Interviewer: The target is a toxin-like protein from Paenibacillus larvae, with this sequence: MGEKLGSLTIEKGQGPDSENVLSISEFGGICQEWIKVLPETNYKVELSVKQDADDGSEVTIASKNGKELGKLAIKEKESNGEFKTYTFHFHSGQNTEVGLYFVYLASSGTKHPMNVTNFKITRR

The starting antibody Fv is: VH: EVQLVESGGVVVQPGGSLRLSCAASGFTFYLYLMSWVRQAPGKGLEWVSLIRREGDEIYYADSVKGRFTISRDNSKNSLYLQMSSLRAEDTALYYCASGLSLSDKYVKHRLFVWGKGTTVTVSS VL: DIQMTQSPSSLSASVGDRVTITCQASQVIDDKLNWYQQKPGKAPKLLIYDATNLFTGVPSRFSGSGSGTDFTFTISSLQPEDIATYYCQQGYDNPLTFGPGTKVDIK

Folding the sequences together gives this model.
């Protein structure tokens, strides 16, 4: 996993089916670089997220040159403290590798982490 | 380790030009907003400019608009400040600094990582 | 532009004293106010973000409060290593602006 400025934990049994989750506390970012993809191909990204803070979060697919290829923005309180499944798409263009980036921008004093589980990236 | 290293500061004449660079390491450069902040000798901090992840949103302090250009190269983990029409009041220690922000929200600029700065002296 | 002011411009206090610095914005900025410490010859360091949140690794003697336009930064028990200039900074809107700074010394 990539660099972060906040805190990151794996919380056991906290998922919708008691699976483990990736938990992001405070503001911070984590990433996975580099994920192999086929060029000129459409992809679907799917994940389940629970957050109940008054800040939002972002999940981004970007090229090696830092160009955004797809983004999911989850507005503050949108998941309302329950896991919801989210989907977004990207087109790989000429890229054969992409980065996956999670950002959680914690508000003042929040103690409500972003929990992520059931991540999938599939060809369409 | 997380690090920002500025370079390029020298003595220049009024009306001259200069390019500052900032090399980032130890963190995922793409995720961060980048800023230049300066401090004239014996004075307080003055924000100069910032640039978002893809270079798609750029902001300048009024004192430098039209004379300074900020840019970034995410493939090289580098931030730049091209300065022209330099004036004596541009004399300062120039810091490279970074923070996180969500792309679709108000700018929440917290500067977590700072370089040691590079000195620009504008003198005839 | 959002102008920031700070009071006092400087202060001296004894080790162990409670130190309070105030910051005022020229318009409402919600809780988007940050506090920085700058020791002589060093880069600034973030202490408090979004008015009240202690940044990672910052001692608990530092705290912040306020919202809207009026903000307060407190050192509950001043230590020798706290000699520095303290800046508030609004992160609400561009251009970002800093307060003029408060120099804190030990007497």
């Amino acid at each position: 996993m990539g660099e972060k400025l906040g805190s990151l934990t794996i919380e056991k049994g906290q998922g919708p089916d008691s699976e483990n989750v990736l938990s992001i506390s405070e503001f911070g970012g984590i990433c996975q670089e580099w994920i192999k993809v086929l060029p000129e191909t459409n992809y679907k990204v799917e994940l389940s997220v629970k957050q109940d803070a008054d800040d939002g979060s972002e999940v981004t697919i970007a090229s090696k040159n830092g160009k955004e290829l797809g983004k999911l923005a989850i507005k503050e309180k949108e998941s309302n403290g329950e896991f919801k499944t989210y989907t977004f798409h990207f087109h790989s263009g000429q890229n054969t590798e992409v980065g996956l980036y999670f950002v959680y921008l914690a508000s003042s004093g929040t103690k409500h982490p972003m929990n992520v589980t059931n991540f999938k990236i599939t060809r369409r | 380790e997380v690090q920002l290293v500025e370079s390029g500061g020298v003595v220049v004449q009024p009306g001259g030009s200069l390019r500052l660079s900032c090399a980032a390491s130890g963190f995922t450069f793409y995720l961060y907003l980048m800023s230049w902040v300066r401090q004239a000798p014996g004075k307080g901090l003055e924000w100069v400019s910032l640039i978002r992840r893809e270079g798609d949103e750029i902001y300048y302090a009024d004192s430098v608009k039209g004379r300074f250009t900020i840019s970034r190269d995410n493939s090289k983990n580098s931030l730049y400040l091209q300065m022209s029409s330099l004036r004596a009041e541009d004399t300062a220690l120039y810091y490279c600094a970074s923070g996180l922000s969500l792309s679709d929200k108000y700018v929440k600029h917290r500067l977590f990582v700072w370089g040691k700065g590079t000195t620009v002296t504008v003198s005839s | 532009d959002i102008q920031m002011t700070q009071s006092p411009s400087s202060l001296s206090a004894s080790v162990g004293d409670r130190v309070t610095i105030t910051c005022q914005a020229s318009q409402v900025i919600d809780d988007k106010l940050n506090w920085y410490q700058q020791k002589p010859g060093k880069a600034p360091k973030l202490l408090i973000y979004d008015a009240t949140n202690l940044f990672t690794g910052v001692p608990s003697r530092f705290s912040g409060s306020g919202s809207g336009t009026d903000f307060t930064f407190t050192i509950s028990s001043l230590q020798p290593e706290d000699i520095a200039t303290y800046y508030c900074q609004q992160g609400y809107d561009n251009p970002l602006t800093f307060g003029p700074g408060t120099k804190v010394d030990i007497k």

Designer: All structures and outcomes here are computed, and none has been checked by experiment.

Interviewer: Numbering each chain sequentially, with HC for the heavy chain and LC for the light, what does HC L102F do?

Designer: Predicted binding is reduced. The leucine, in CDR-H3, rests against target G56, S57, E58, V103 and L105, whereas the phenylalanine mutant cannot be placed reliably. A rigid ring may be too bulky for this stretch of strand surface. The starting design remains the current lead.

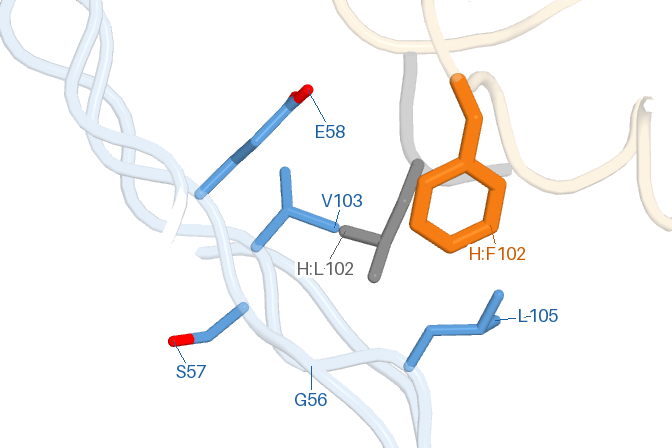
HC L102F overlaid on the earlier pose, with the old side chain gray, the new one orange and target G56, S57, E58, V103 and L105 blue. Only one of the repeated predictions is pictured each time, with dashes for its possible hydrogen bonds; some don't hold up in repeat predictions, and the text doesn't count them.

Interviewer: What about HC F112H?

Designer: The modelled interface improves, and this mutant becomes the current lead. The CDR-H3 phenylalanine lies against target L5 and F27, while histidine only grazes L5, and HC R110 now meets target F27. HC L102 loses target G56, and LC T56 loses its hydrogen bond to target E26. These contacts do not readily explain the gain.

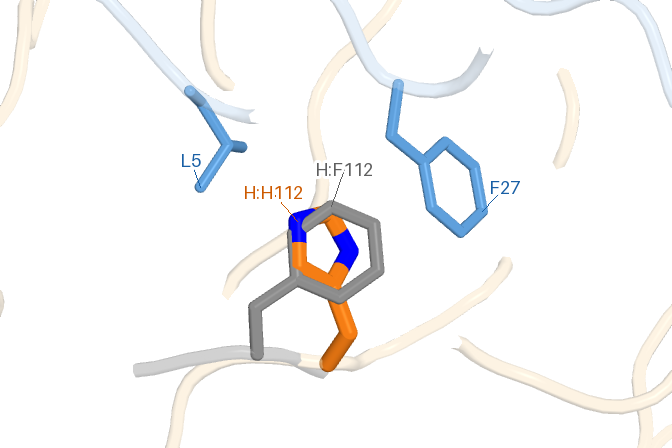
HC F112H beside target L5 and F27.

Interviewer: How does HC E54Q fare?

Designer: Predicted binding is essentially unchanged, so the glutamate stays. From CDR-H2 it contacts target K67 and E68 and hydrogen-bonds to the E68 backbone, despite their like charges. Glutamine removes that repulsion, but the pose shifts, leaving it without a stable partner and trimming CDR-H1 contacts. The effects may cancel.

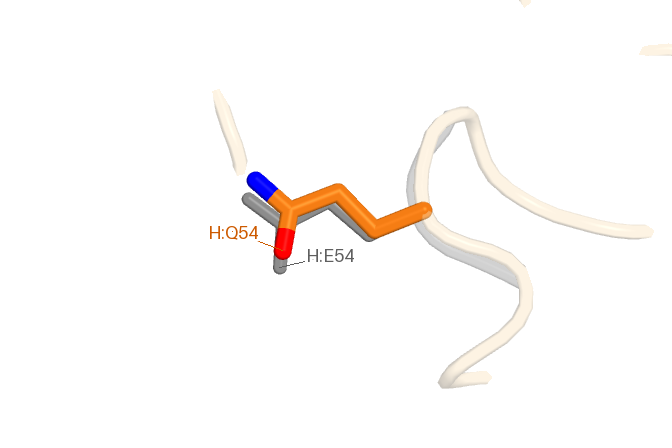
HC E54Q, with the old binder overlaid on the new pose and no target residue near enough to draw.

Interviewer: And HC S103R?

Designer: Predicted affinity falls sharply. This CDR-H3 serine hydrogen-bonds to target E58 and K71, and its backbone also bonds to E58. With arginine, no dependable binding mode emerges. The site probably needs a small polar group, and a long cation could crowd it and repel target K71.

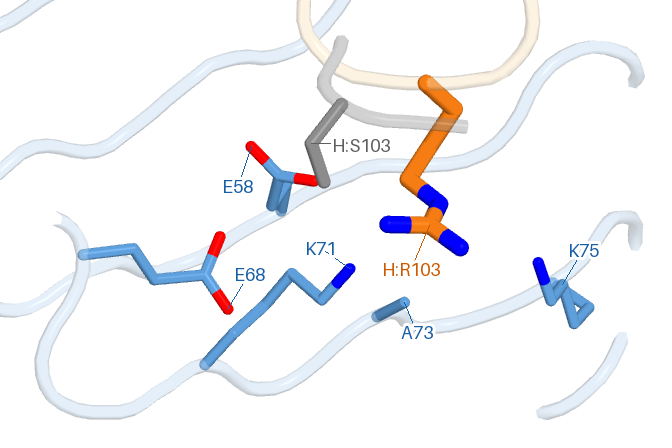
HC S103R overlaid on the earlier pose, near target E58, E68, K71 and K75.

Interviewer: What happens with LC N53L?

Designer: The modelled interface is about as good as before. The CDR-L2 asparagine only brushes target S107, and leucine sits more fully against it. Covering a small polar residue with hydrocarbon presumably earns little, and the substitution is not kept.

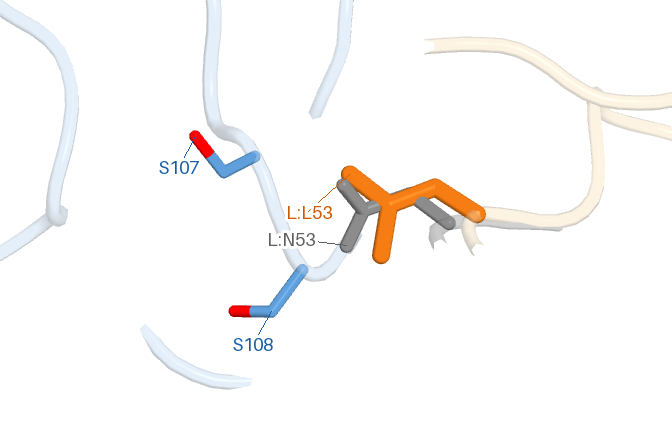
LC N53L beside target S107 and S108.

Interviewer: What comes of HC T28Y+L100H+D104K+R110V?

Designer: The set is predicted to weaken binding. In the current lead, HC T28 contacts target C31 and Y101, HC L100 covers target F27, V103 and L105, and HC D104 skims target E58. HC R110 meets target F27 and forms a salt bridge with D55. The mutant's placement is uncertain. Polar histidine on a hydrophobic patch, or removal of the bridging arginine, could be responsible, but neither is isolated.

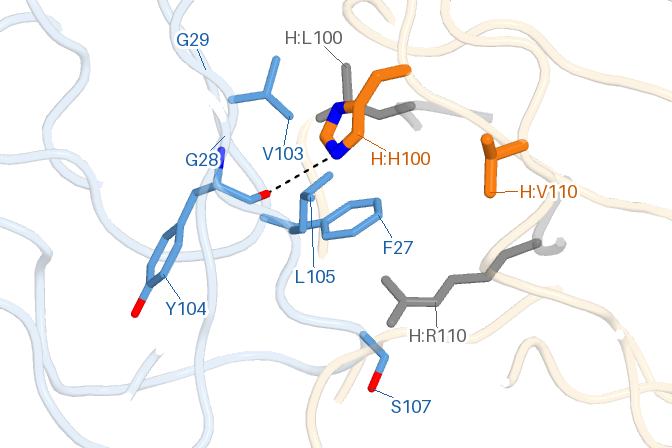
HC L100H+R110V with target F27, G28, V103 and L105.

Interviewer: And HC L31N+Y32R+E54F+R110F?

Designer: Predicted affinity holds roughly level, and the current lead stays. The pose is different, however. HC residue 31 trades target G29, Y101 and V103 for L5, while HC residue 32 moves from target L5 to F27, bonding to its backbone. HC F54 finds no lasting partner, and HC F110 gives up target F27 and D55 for a glancing contact with L105. With the binder repositioned, little can be inferred about individual substitutions.

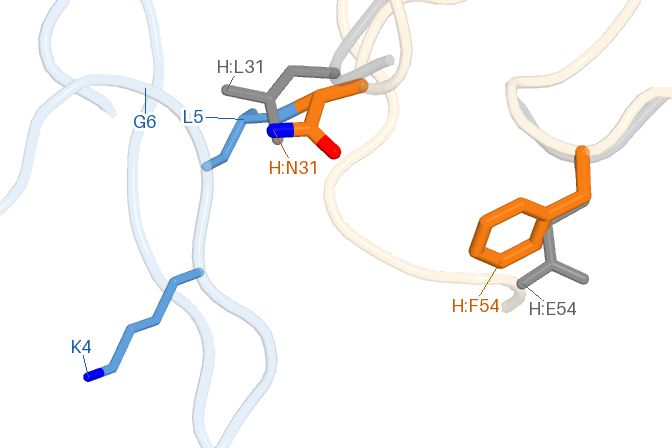
HC L31N+E54F near target K4, L5 and G6, with the old binder overlaid on the new pose.

Interviewer: What about HC Y30D+L100F with LC D50S+F55L?

Designer: The modelled interface deteriorates severely, with no trustworthy pose left. Beforehand, HC Y30 lies across target T60, A62, G66 and Y101, while HC L100 and LC F55 both contact target F27. Aspartate would strip away a broad aromatic surface, and the swaps around target F27 may spoil the fit. Any relief from removing LC D50, close to the like-charged target D55, apparently cannot compensate.

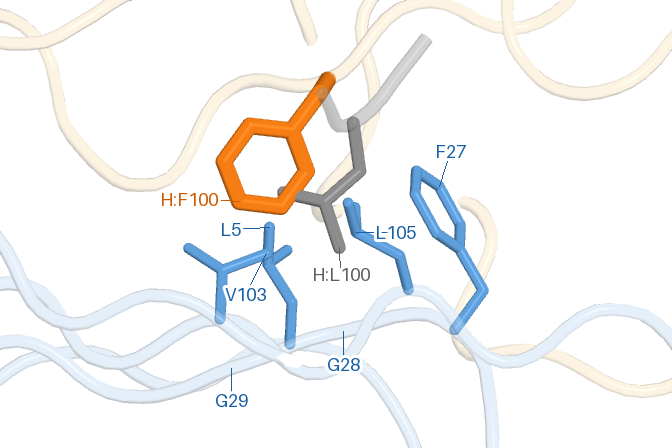
HC L100F among target L5, F27, G28, G29, V103 and L105.

Interviewer: What does HC Y32H do?

Designer: Predicted affinity rises sharply, making this the current lead. The CDR-H1 tyrosine leans on target L5, whereas histidine holds no consistent contact. Elsewhere, LC Y49 gains a hydrogen bond to the backbone of target S108, and LC N53 settles against target S107. The smaller ring may let the antibody seat better, though its own contacts do not explain so large a gain.

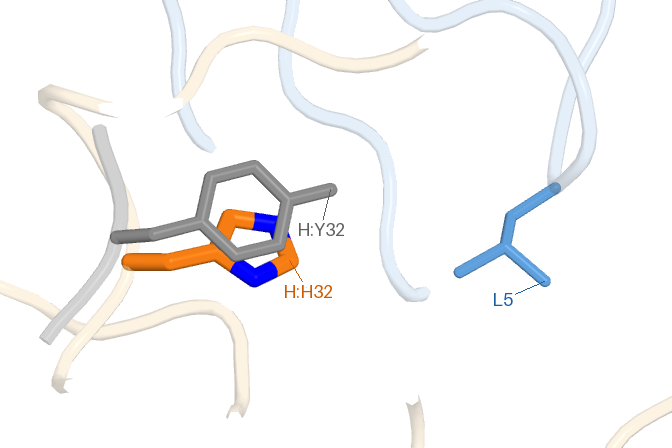
HC Y32H beside target L5.

Interviewer: How about HC S101F with LC Y49H+N53L+L54S?

Designer: Predicted binding is greatly reduced. LC Y49 contacts target F27 and S107 and bonds to the A106 and S108 backbone, while the LC L54 backbone bonds to target S108. Their replacements lose all this, and the salt bridge from HC R110 to target D55 goes too. LC L53 adds contact with target S108, but HC F101, like the serine, hardly reaches target V103. Losing the polar grip on the target's S108 loop is a plausible cause.

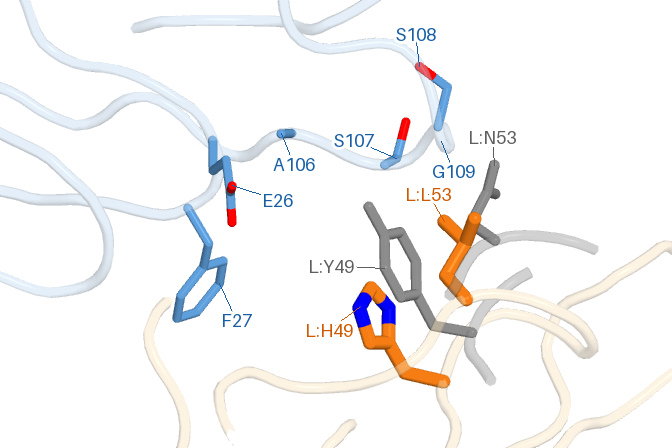
LC Y49H+N53L with target F27, A106, S107 and S108.

Interviewer: And HC E54D+L102P+K108R with LC D50K?

Designer: This combination is predicted to weaken binding greatly. HC L102 spans target S57, E58, V103 and L105, but proline retains only L105 and may distort CDR-H3. HC D54 bonds to target K67 instead of E68, and HC D104 loses a salt bridge to target K71. HC R108 keeps the bridge to target D55, and LC K50 gains one to target E76, yet favorable charge pairs do not rescue the mutant.

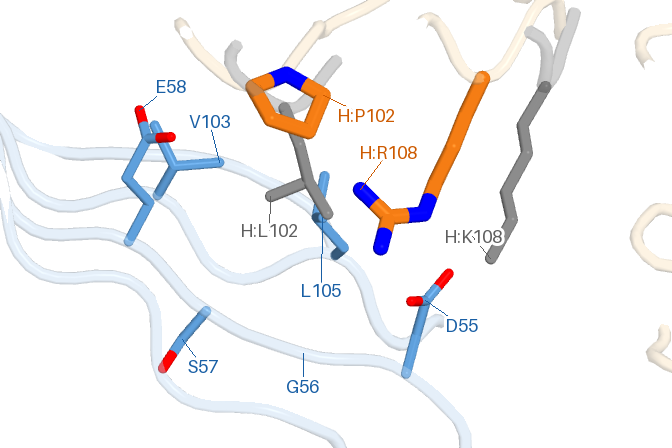
HC L102P+K108R with target D55, S57, E58, V103 and L105.

Interviewer: What comes of HC T28I+Y30F+R52S+E54Q?

Designer: Predicted binding is improved, and all four substitutions enter the current lead. In CDR-H1, I28 keeps target C31 and Y101 and adds G2, while HC F30 keeps target A62, G66 and Y101 and adds E68. HC residue 52 has no stable contact either way. HC Q54 bonds to the backbone of target G66 and E68 without glutamate's repulsion. HC R53 gains a salt bridge to target E68, and framework HC N74 and S75 reach target G66 and N65. A closer fit to that loop may explain the gain, although HC E54Q alone is neutral in an earlier background.

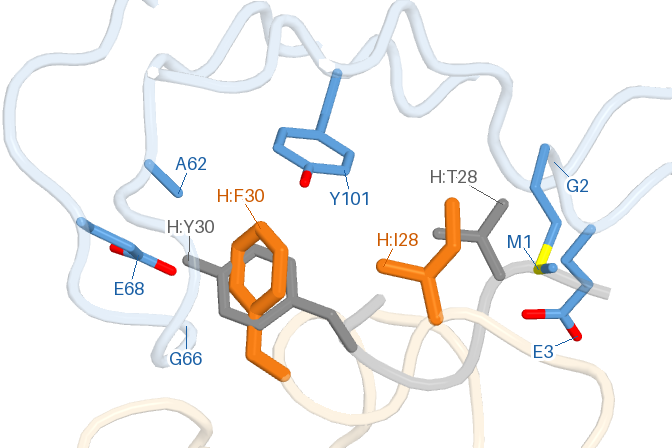
HC T28I+Y30F with target G2, A62, G66, E68 and Y101.

Interviewer: What about HC R53L+Q54T+S101V+R110K?

Designer: Predicted affinity falls steeply, and the complex has no reliable arrangement. Leucine cannot reproduce the salt bridges from HC R53 to target E58 and E68, and threonine may be too short for the backbone bonds of HC Q54. HC S101 and R110 make only marginal contact in the current lead, so the CDR-H2 pair is the likelier cause.

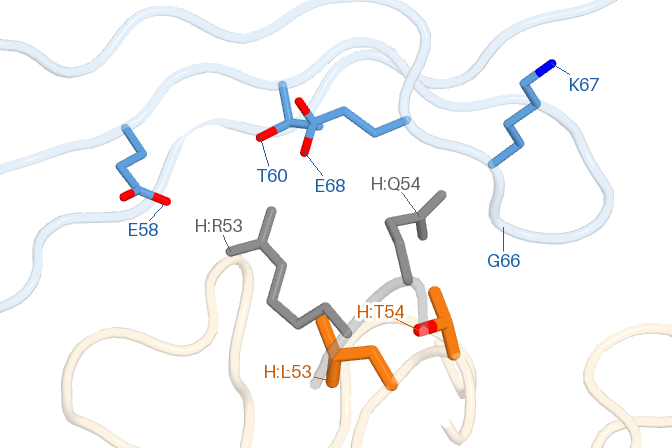
HC R53L+Q54T with target E58, T60, G66, K67 and E68.

Interviewer: How does HC L100V fare?

Designer: The modelled interface deteriorates. Leucine reaches target G28, V103 and L105, while valine reaches only V103. Both are hydrophobic, so side-chain length appears to matter on this patch, and leucine stays.

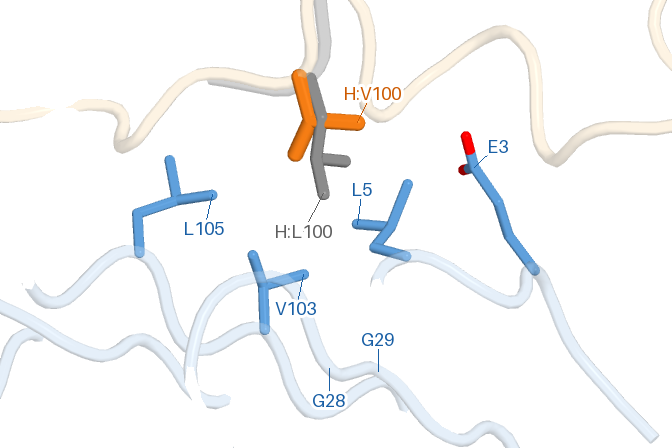
HC L100V near target G28, G29, V103 and L105.

Interviewer: And LC Y49P?

Designer: Predicted binding is about the same, and the tyrosine is retained. In the current lead this framework residue only skirts target A106 and S107, so there is probably little to lose when proline fails to engage them.

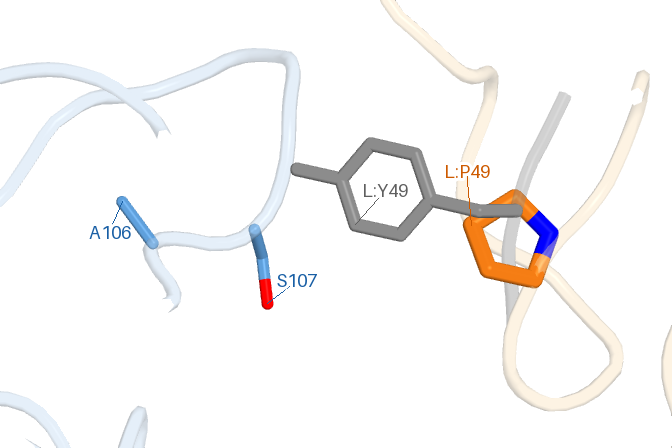
LC Y49P beside target A106 and S107.

Interviewer: What does HC F30Y do?

Designer: Predicted affinity falls. The restored tyrosine keeps target A62, G66 and Y101 but loses E68. HC S75 also loses its backbone bond to target N65, and HC S103 its packing against target K71. The extra hydroxyl seems to disturb the fit, which supports phenylalanine as a contributor in its own right.

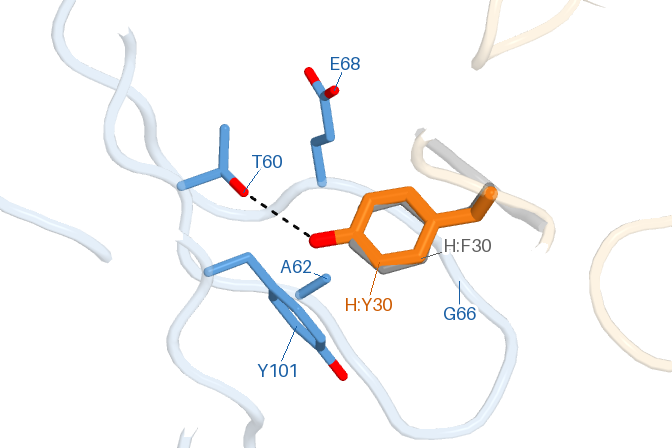
HC F30Y with target T60, A62, G66, E68 and Y101.

Interviewer: What happens with HC F27V+L100N+S103E+K108R?

Designer: Predicted binding is reduced. HC V27 keeps only a trace of the phenylalanine's contact with target E3, and HC N100 leaves target G28 and V103, just brushing L105. HC E103 exchanges hydrogen bonds to target E58 and K71 for a place near the like-charged E68, while HC R108 loses target L105. Any of these could contribute.

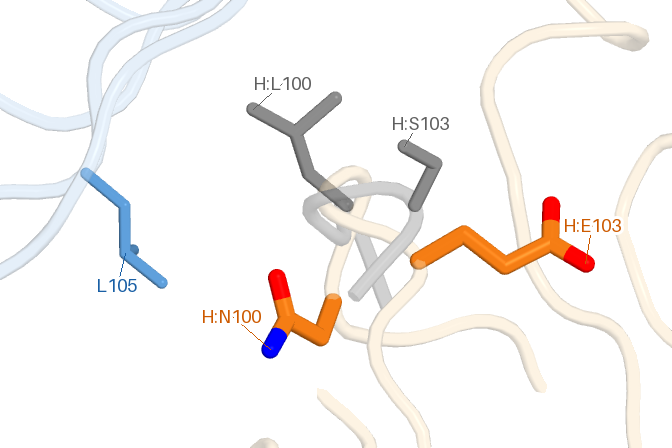
HC L100N+S103E near target L105, with the old binder overlaid on the new pose.

Interviewer: Which design is best overall?

Designer: It is HC T28I+Y30F+Y32H+R52S+E54Q+F112H with the original LC, and its predicted binding is greatly improved over the start. Its sequence is: VH: EVQLVESGGVVVQPGGSLRLSCAASGFIFFLHLMSWVRQAPGKGLEWVSLISRQGDEIYYADSVKGRFTISRDNSKNSLYLQMSSLRAEDTALYYCASGLSLSDKYVKHRLHVWGKGTTVTVSS VL: DIQMTQSPSSLSASVGDRVTITCQASQVIDDKLNWYQQKPGKAPKLLIYDATNLFTGVPSRFSGSGSGTDFTFTISSLQPEDIATYYCQQGYDNPLTFGPGTKVDIK

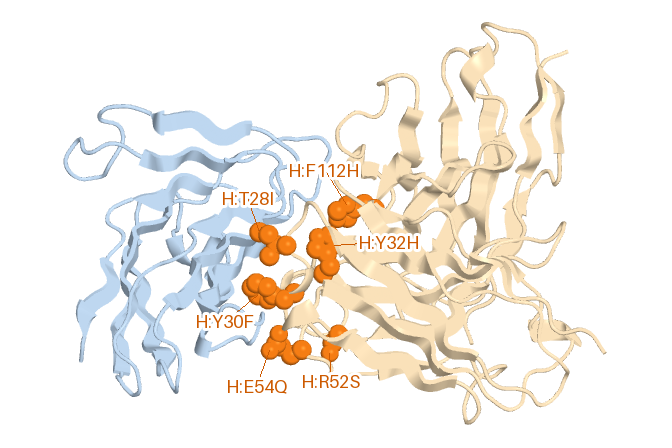
The whole final complex, with the target pale blue, the binder pale orange and side chains that differ from the start as orange spheres.

Interviewer: What does this target want from a binder?

Designer: The predictions favor an interface carried mainly by the HC. Leucines at HC 31, 100 and 102 cover the target's hydrophobic strand at Y101, V103 and L105, with nonpolar HC I28 and F30 extending the cover around target Y101. Polar contacts surround them: small HC S103 bonds to target E58 and K71, positive HC R53 pairs with target E58 and E68, and neutral HC Q54 bonds to the neighboring loop's backbone. LC N53 engages the target's S108 loop, though leucine is tolerated there in an earlier background.

Histidine is favored over the larger starting rings at HC 32 and 112. In the final model HC H32 hydrogen-bonds to target E3, but both benefits may be partly indirect.

The predictions argue against phenylalanine at HC 102, the shorter valine at HC 100, arginine at HC 103 and a hydroxyl on the HC 30 ring. Less certainly, since the evidence comes from combined substitutions, they also disfavor polar residues at HC 100, proline at HC 102, glutamate at HC 103 and losing the positive charge at HC 53.